# Reading an antibody interface with a GAF domain

We began with an antibody Fv modelled against a GAF domain-containing protein from Ammoniphilus. Every structure and binding effect here was computed, and none was measured.

The target: MSMAADIVTLELIAAVHQVTEVDQTTYDHLVHRLQNQVAHFDWVGIYLLDSLNEYDLKASSGDQMPESIARKAILQVPITSSCEEVLGRITVTSKTAIAFDESDYTSLEALAYEIGKKVEQSLKNHQ

The starting design: VH: QVQLVQSGAEVKKPGASVKVSCKASGYTFTSYPINWVRQAPGQGLEWMGLINIQIGKANYAQKLQGRVTMTTDTSTSTAYMELRSLRSDDTAVYYCARYVSPFTFKYWGQGTLVTVSS VL: DIQMTQSPSSLSASVGDRVTITCKASQNIGDYIGWYQQKPGKAPKRLIYSISTLESGVPSRFSGSGSGTEFTLTISNLQPEDFATYYCQQGYSQPYTFGQGTKLEIK

Residues are numbered sequentially along each chain, not by an antibody scheme.

Heavy-chain CDR-H2 sat against target L75, Q76 and F100 through E102, while CDR-H3 lay along the target helix bearing Y105, E109 and Y113. Light-chain CDR-L1 met that helix around Y113, E114 and K117. In a separate target loop, E84 formed salt bridges with heavy-chain K106 and light-chain R46. Each mutant was made from, and compared with, the best design so far, which we will call the template.

## The heavy chain near target E102

When heavy-chain I55L was applied in CDR-H2, predicted binding weakened. Isoleucine had rested against target F100, D101 and E102. Leucine lost E102, as did heavy-chain L50. Moving the side chain's branch point may have loosened this patch, despite new contacts with target Y105 and E109 elsewhere. We kept isoleucine.

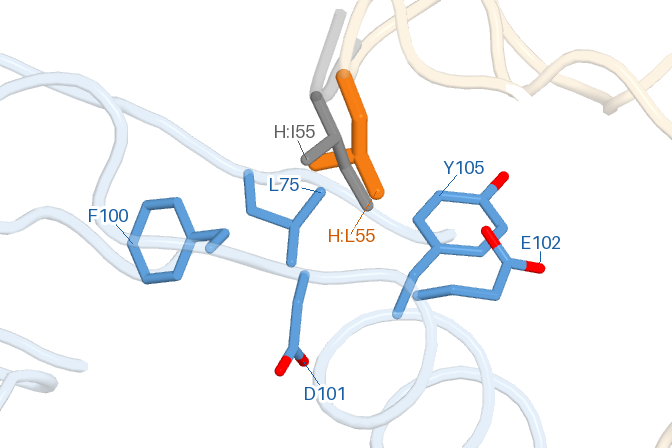
Heavy-chain I55L, with the old side chain gray, the new one orange, and target L75, F100, D101, E102 and Y105 blue. In every panel, a dashed line is a polar contact in that particular model; only those that persist from model to model count as bonds in the text.

Predicted affinity after heavy-chain N52L, in the same loop, stood far below the template's. Asparagine had hydrogen-bonded to target E102, whereas leucine pressed against E102 and Y105, and heavy-chain L50 again lost E102. Leucine's shape may have suited this space poorly, though the contacts alone did not explain so large a drop. The template stayed.

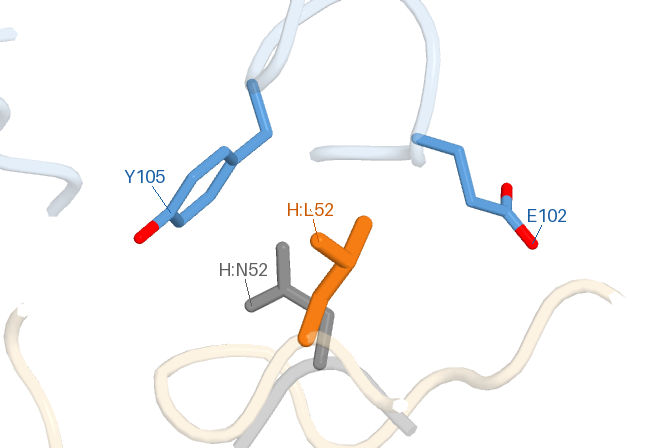
Heavy-chain N52L beside target E102 and Y105.

## The CDR3 loops along the helix

Adding light-chain Y96M in CDR-L3 was predicted to make binding much weaker. The tyrosine had only grazed target T106, yet the mutant could not be placed reliably on the target. Perhaps the ring supported the antibody's own loops, but we had no dependable contacts to confirm that. Tyrosine remained.

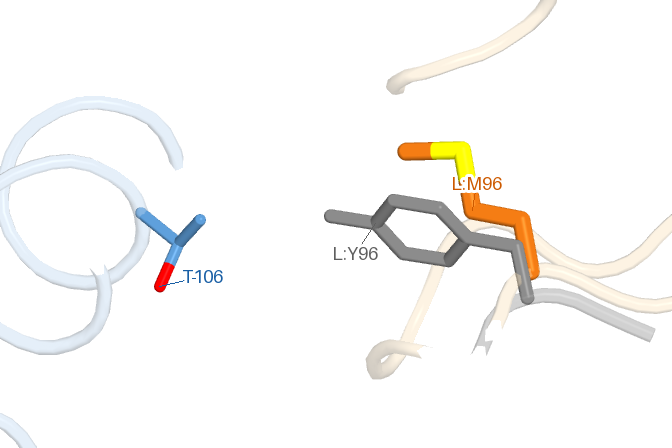
Light-chain Y96M beside target T106.

Heavy-chain Y99R, in CDR-H3, left computed engagement comparable to the template's. The tyrosine's packing against target Y105 gave way to a salt bridge with target E109, and the backbone of heavy-chain S31 gained a hydrogen bond to Y105. The gains and loss may have balanced, and the edit was not carried forward.

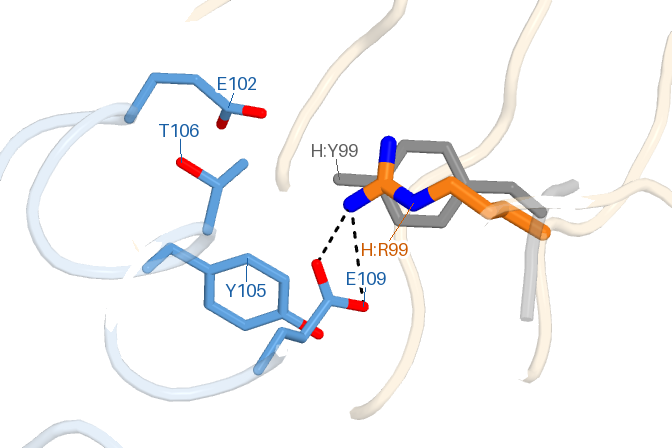
Heavy-chain Y99R among target E102, Y105, T106 and E109.

## The flanks of the interface

With heavy-chain S31T in CDR-H1, predicted binding went up. Serine had scarcely reached target Y105. Threonine hydrogen-bonded to it through the backbone and leaned on target P78, which heavy-chain Y32 now also touched. The added methyl group plausibly helped the loop settle against the nonpolar proline ring. This mutant became the template.

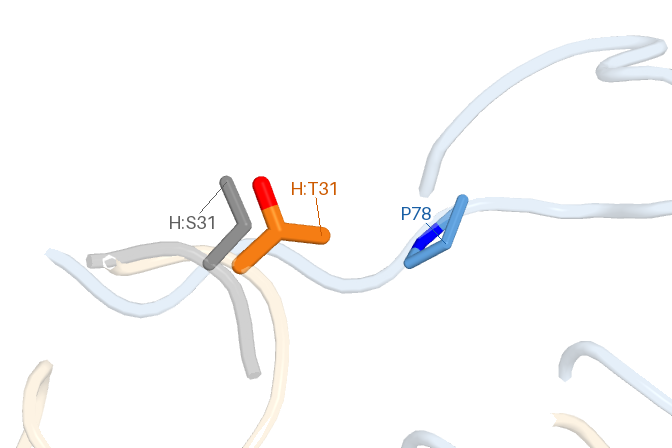
Heavy-chain S31T beside target P78.

When light-chain Y32W was applied in CDR-L1, modelled binding weakened sharply. Tyrosine had lain against target Y113 and hydrogen-bonded to E114, but with tryptophan no trustworthy arrangement emerged. A larger ring lacking the hydroxyl may have been unable to do both jobs. We kept tyrosine.

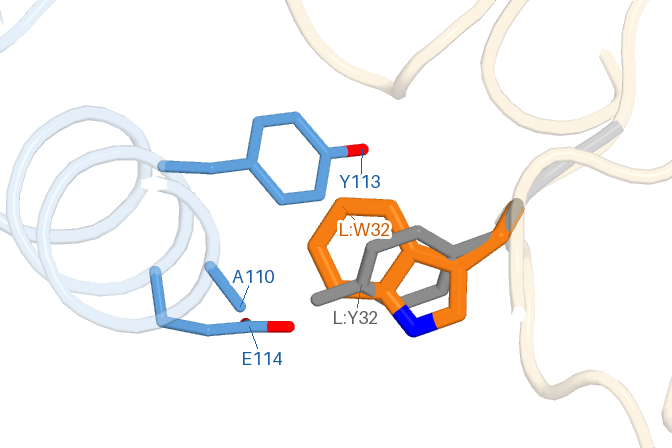
Light-chain Y32W, laid onto the earlier design's pose, with target A110, Y113 and E114.

Expected affinity after heavy-chain K106R, in CDR-H3, stood about level with the template's. Both lysine and arginine formed a salt bridge with target E84, so either way of presenting a positive charge seemed to serve. Lysine stayed.

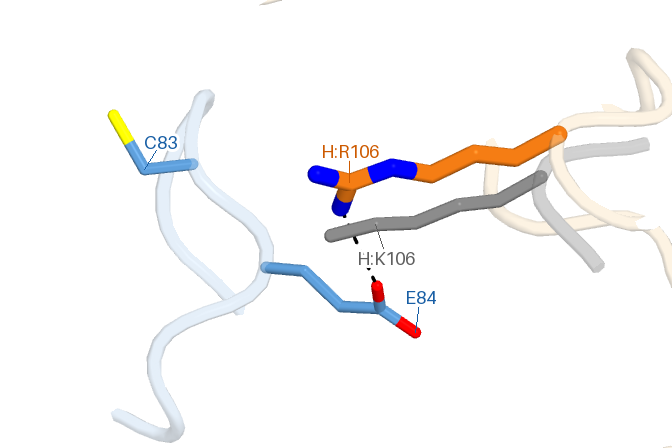
Heavy-chain K106R beside target C83 and E84.

## The helix face from target E102 to Y113

Adding heavy-chain N52V was predicted to make binding tighter. Valine exchanged the hydrogen bond to target E102 for packing against E102 and Y105. Nearby, heavy-chain Q54 shifted its packing from target L75 to Y105, heavy-chain K57 bonded to the target F100 backbone, and heavy-chain P33 reached target E109, although CDR-H3 gave up some helix contacts.

Recall that leucine had touched the same target residues and fared far worse, albeit on an earlier template. The likely difference was fit, since valine is shorter and branches closer to the backbone. This mutant became the template.

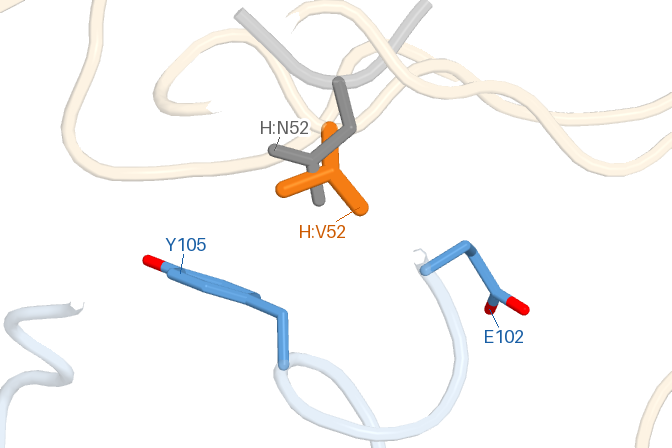
Heavy-chain N52V beside target E102 and Y105.

Heavy-chain P102A and F103R in CDR-H3, together with light-chain Q94K in CDR-L3, improved computed engagement. Alanine kept proline's contact with target Y113. Where phenylalanine had covered target E109 and A110, arginine formed a salt bridge with E109 and a hydrogen bond to the target T106 backbone. Lysine replaced glutamine's hydrogen bond to target E102 with a salt bridge and also bonded to T106.

Other contacts around target E102 and E84 were reshuffled too. Matching the helix's glutamates with positive charges was a plausible source of the gain, but no edit could be credited alone. All three entered the template.

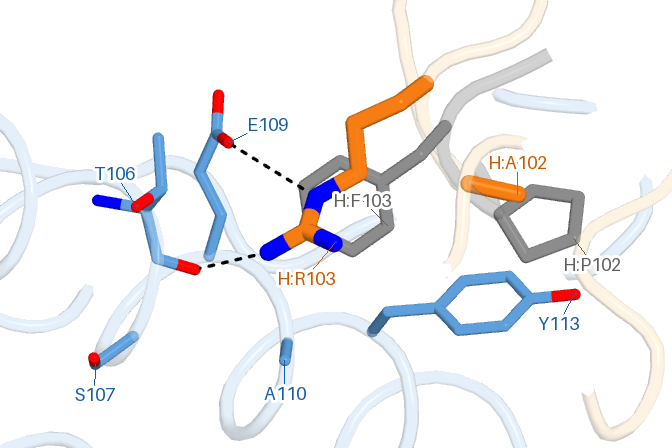
Heavy-chain F103R and P102A with target T106, S107, E109, A110 and Y113.

## Heavy-chain packing around target P78, E109 and F100

With heavy-chain T31G, predicted binding stayed roughly flat. Glycine lost the packing against target P78 but preserved the backbone hydrogen bond to Y105. That argued against the methyl contact alone explaining threonine's earlier gain. Backbone placement may have mattered, though the same bond had appeared in serine-bearing mutants that did not improve. We retained threonine.

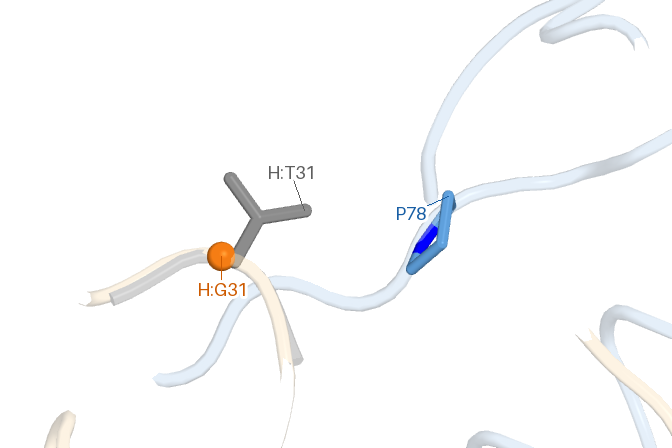
Heavy-chain T31G beside target P78.

When heavy-chain Y99I was applied, modelled binding persisted essentially unchanged. In this template, tyrosine lay against target E109 and hydrogen-bonded to it, while isoleucine hardly reached it. New contacts from heavy-chain Q54 to target Q76, and from heavy-chain S101 to target E84, may have compensated. Tyrosine stayed.

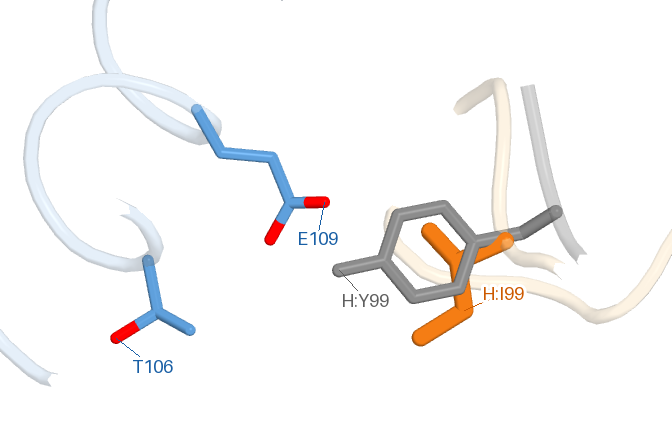
Heavy-chain Y99I beside target T106 and E109.

Predicted affinity after heavy-chain I55K stood below the template's. Isoleucine had touched target F100 and D101, but lysine kept only F100 and made no salt bridge with the nearby acids. Heavy-chain K57 also traded its bond to the F100 backbone for packing against target D101 and E102. This spot seemed to prefer nonpolar bulk to another charge, and isoleucine remained.

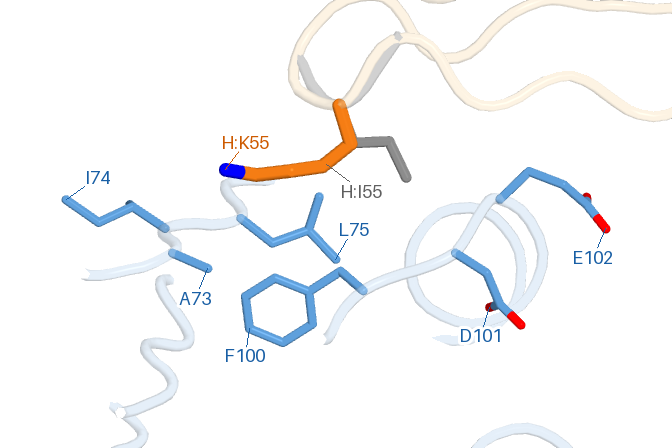
Heavy-chain I55K among target A73, I74, L75, F100, D101 and E102.

Adding heavy-chain I55L with light-chain Y49F and Y92P was predicted to make little difference to binding. Leucine held target F100 and D101 and also reached L75. In the framework, phenylalanine rested on target E84 as tyrosine had, while in CDR-L3 proline gave up a faint contact with target L10.

Leucine alone had been unfavorable earlier. This time isoleucine had no contact with target E102 to lose, which might explain the difference, though the accompanying edits could also have masked a cost. None was adopted.

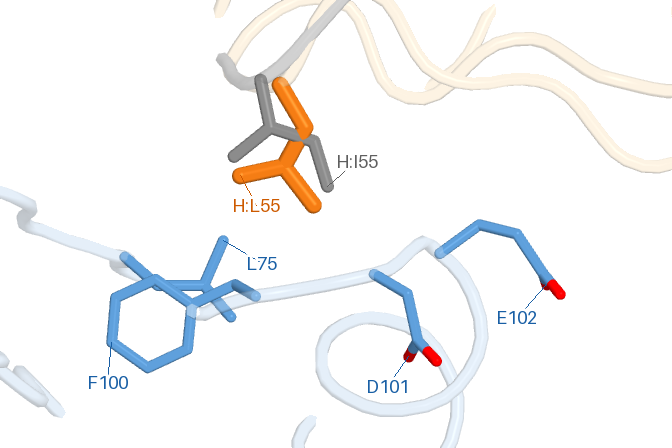
Heavy-chain I55L among target L75, F100, D101 and E102.

## Target K117 and the E84 loop

Light-chain D31S, in CDR-L1, gave computed engagement similar to the template's. Aspartate had packed against and hydrogen-bonded to target Y113 and formed a salt bridge with K117, but it sat near the similarly charged target E114. Serine hydrogen-bonded to both Y113 and K117. Relief from repulsion may have offset the lost bridge and packing. The template was unchanged.

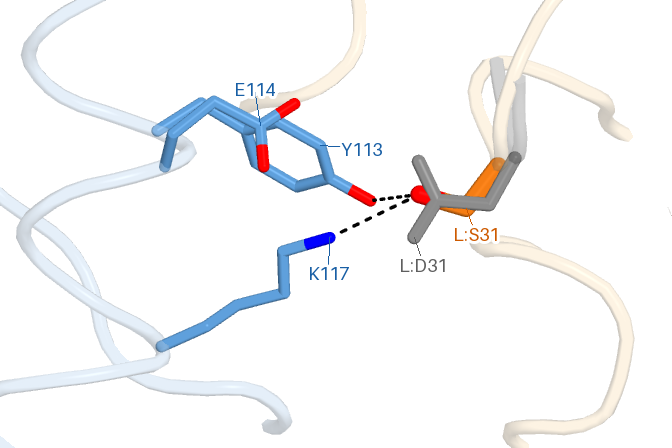
Light-chain D31S beside target Y113, E114 and K117.

With light-chain Y49L, expected binding held about steady. Leucine lay against target E84 as tyrosine had, suggesting that an aromatic ring was dispensable here. Target E84 gained a salt bridge with heavy-chain K106 but also came near the negative light-chain E55, effects that may have cancelled. We kept tyrosine.

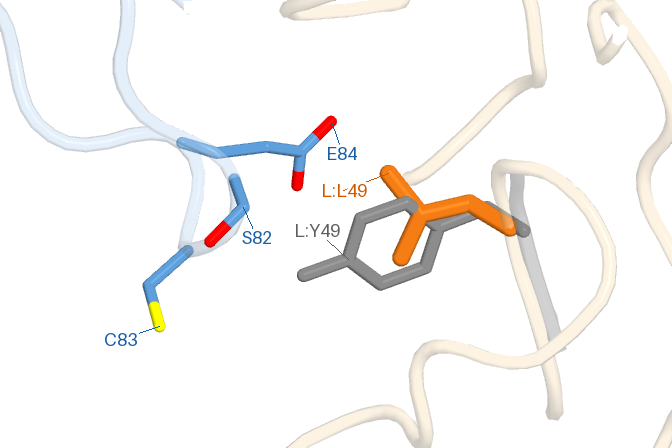
Light-chain Y49L beside target S82, C83 and E84.

When heavy-chain G56S and S101T were applied with light-chain E55Q, predicted binding remained much the same. The edited positions in CDR-H2 and CDR-L2 had no lasting contact with the target before or after. In CDR-H3, threonine kept serine's contact with target Y113 but replaced its hydrogen bond to E84 with packing. Heavy-chain K106 and light-chain Y49 gained bonds to that target loop, while bonds to target F100 and E114 disappeared, apparently an even trade. These edits were set aside.

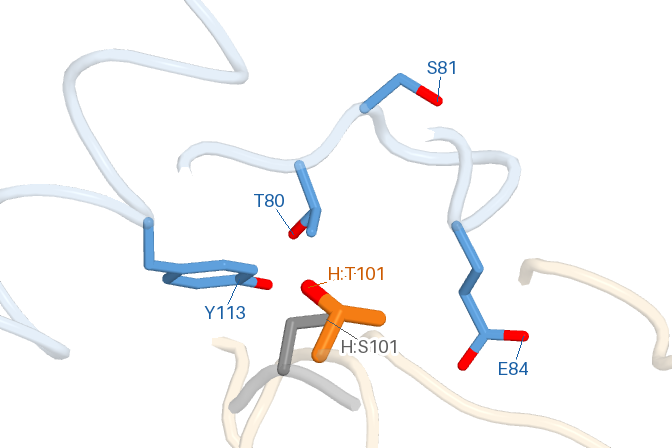
Heavy-chain S101T with target T80, S81, E84 and Y113.

## The whole interface

The best design overall carried heavy-chain S31T, N52V, P102A and F103R, plus light-chain Q94K. Its interface was modelled with confidence, and its predicted binding was far better than that of the starting design.

The final design: VH: QVQLVQSGAEVKKPGASVKVSCKASGYTFTTYPINWVRQAPGQGLEWMGLIVIQIGKANYAQKLQGRVTMTTDTSTSTAYMELRSLRSDDTAVYYCARYVSARTFKYWGQGTLVTVSS VL: DIQMTQSPSSLSASVGDRVTITCKASQNIGDYIGWYQQKPGKAPKRLIYSISTLESGVPSRFSGSGSGTEFTLTISNLQPEDFATYYCQQGYSKPYTFGQGTKLEIK

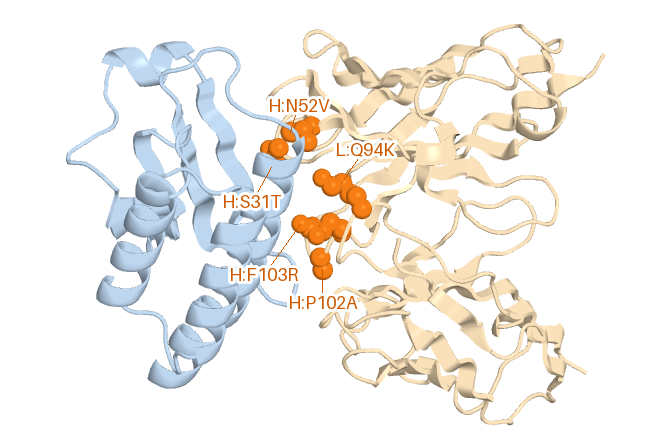
The final complex, with the target pale blue, the binder pale orange, and side chains that differ from the start as orange spheres.

So what did this target want from a binder? Along the acidic helix, the predictions favored positive partners, with light-chain K94 facing target E102 and heavy-chain R103 facing target E109, although these were tested only together and alongside heavy-chain A102. Next to them, the predictions favored compact, branched, nonpolar side chains: heavy-chain V52 against target E102 and Y105, and heavy-chain I55 against target F100 and D101. At heavy-chain position 31, threonine did better than serine, and glycine later matched it, both keeping a backbone bond to target Y105.

The predictions tolerated the substitutions tried at heavy-chain 99 and 106 and light-chain 31 and 49. They argued against leucine at heavy-chain 52, against lysine or a lone leucine edit at heavy-chain 55, and strongly against replacing light-chain Y32 with tryptophan or light-chain Y96 with methionine. The favored binder kept those tyrosines, fitted its nonpolar side chains closely, and placed positive charges where they could pair with a target glutamate.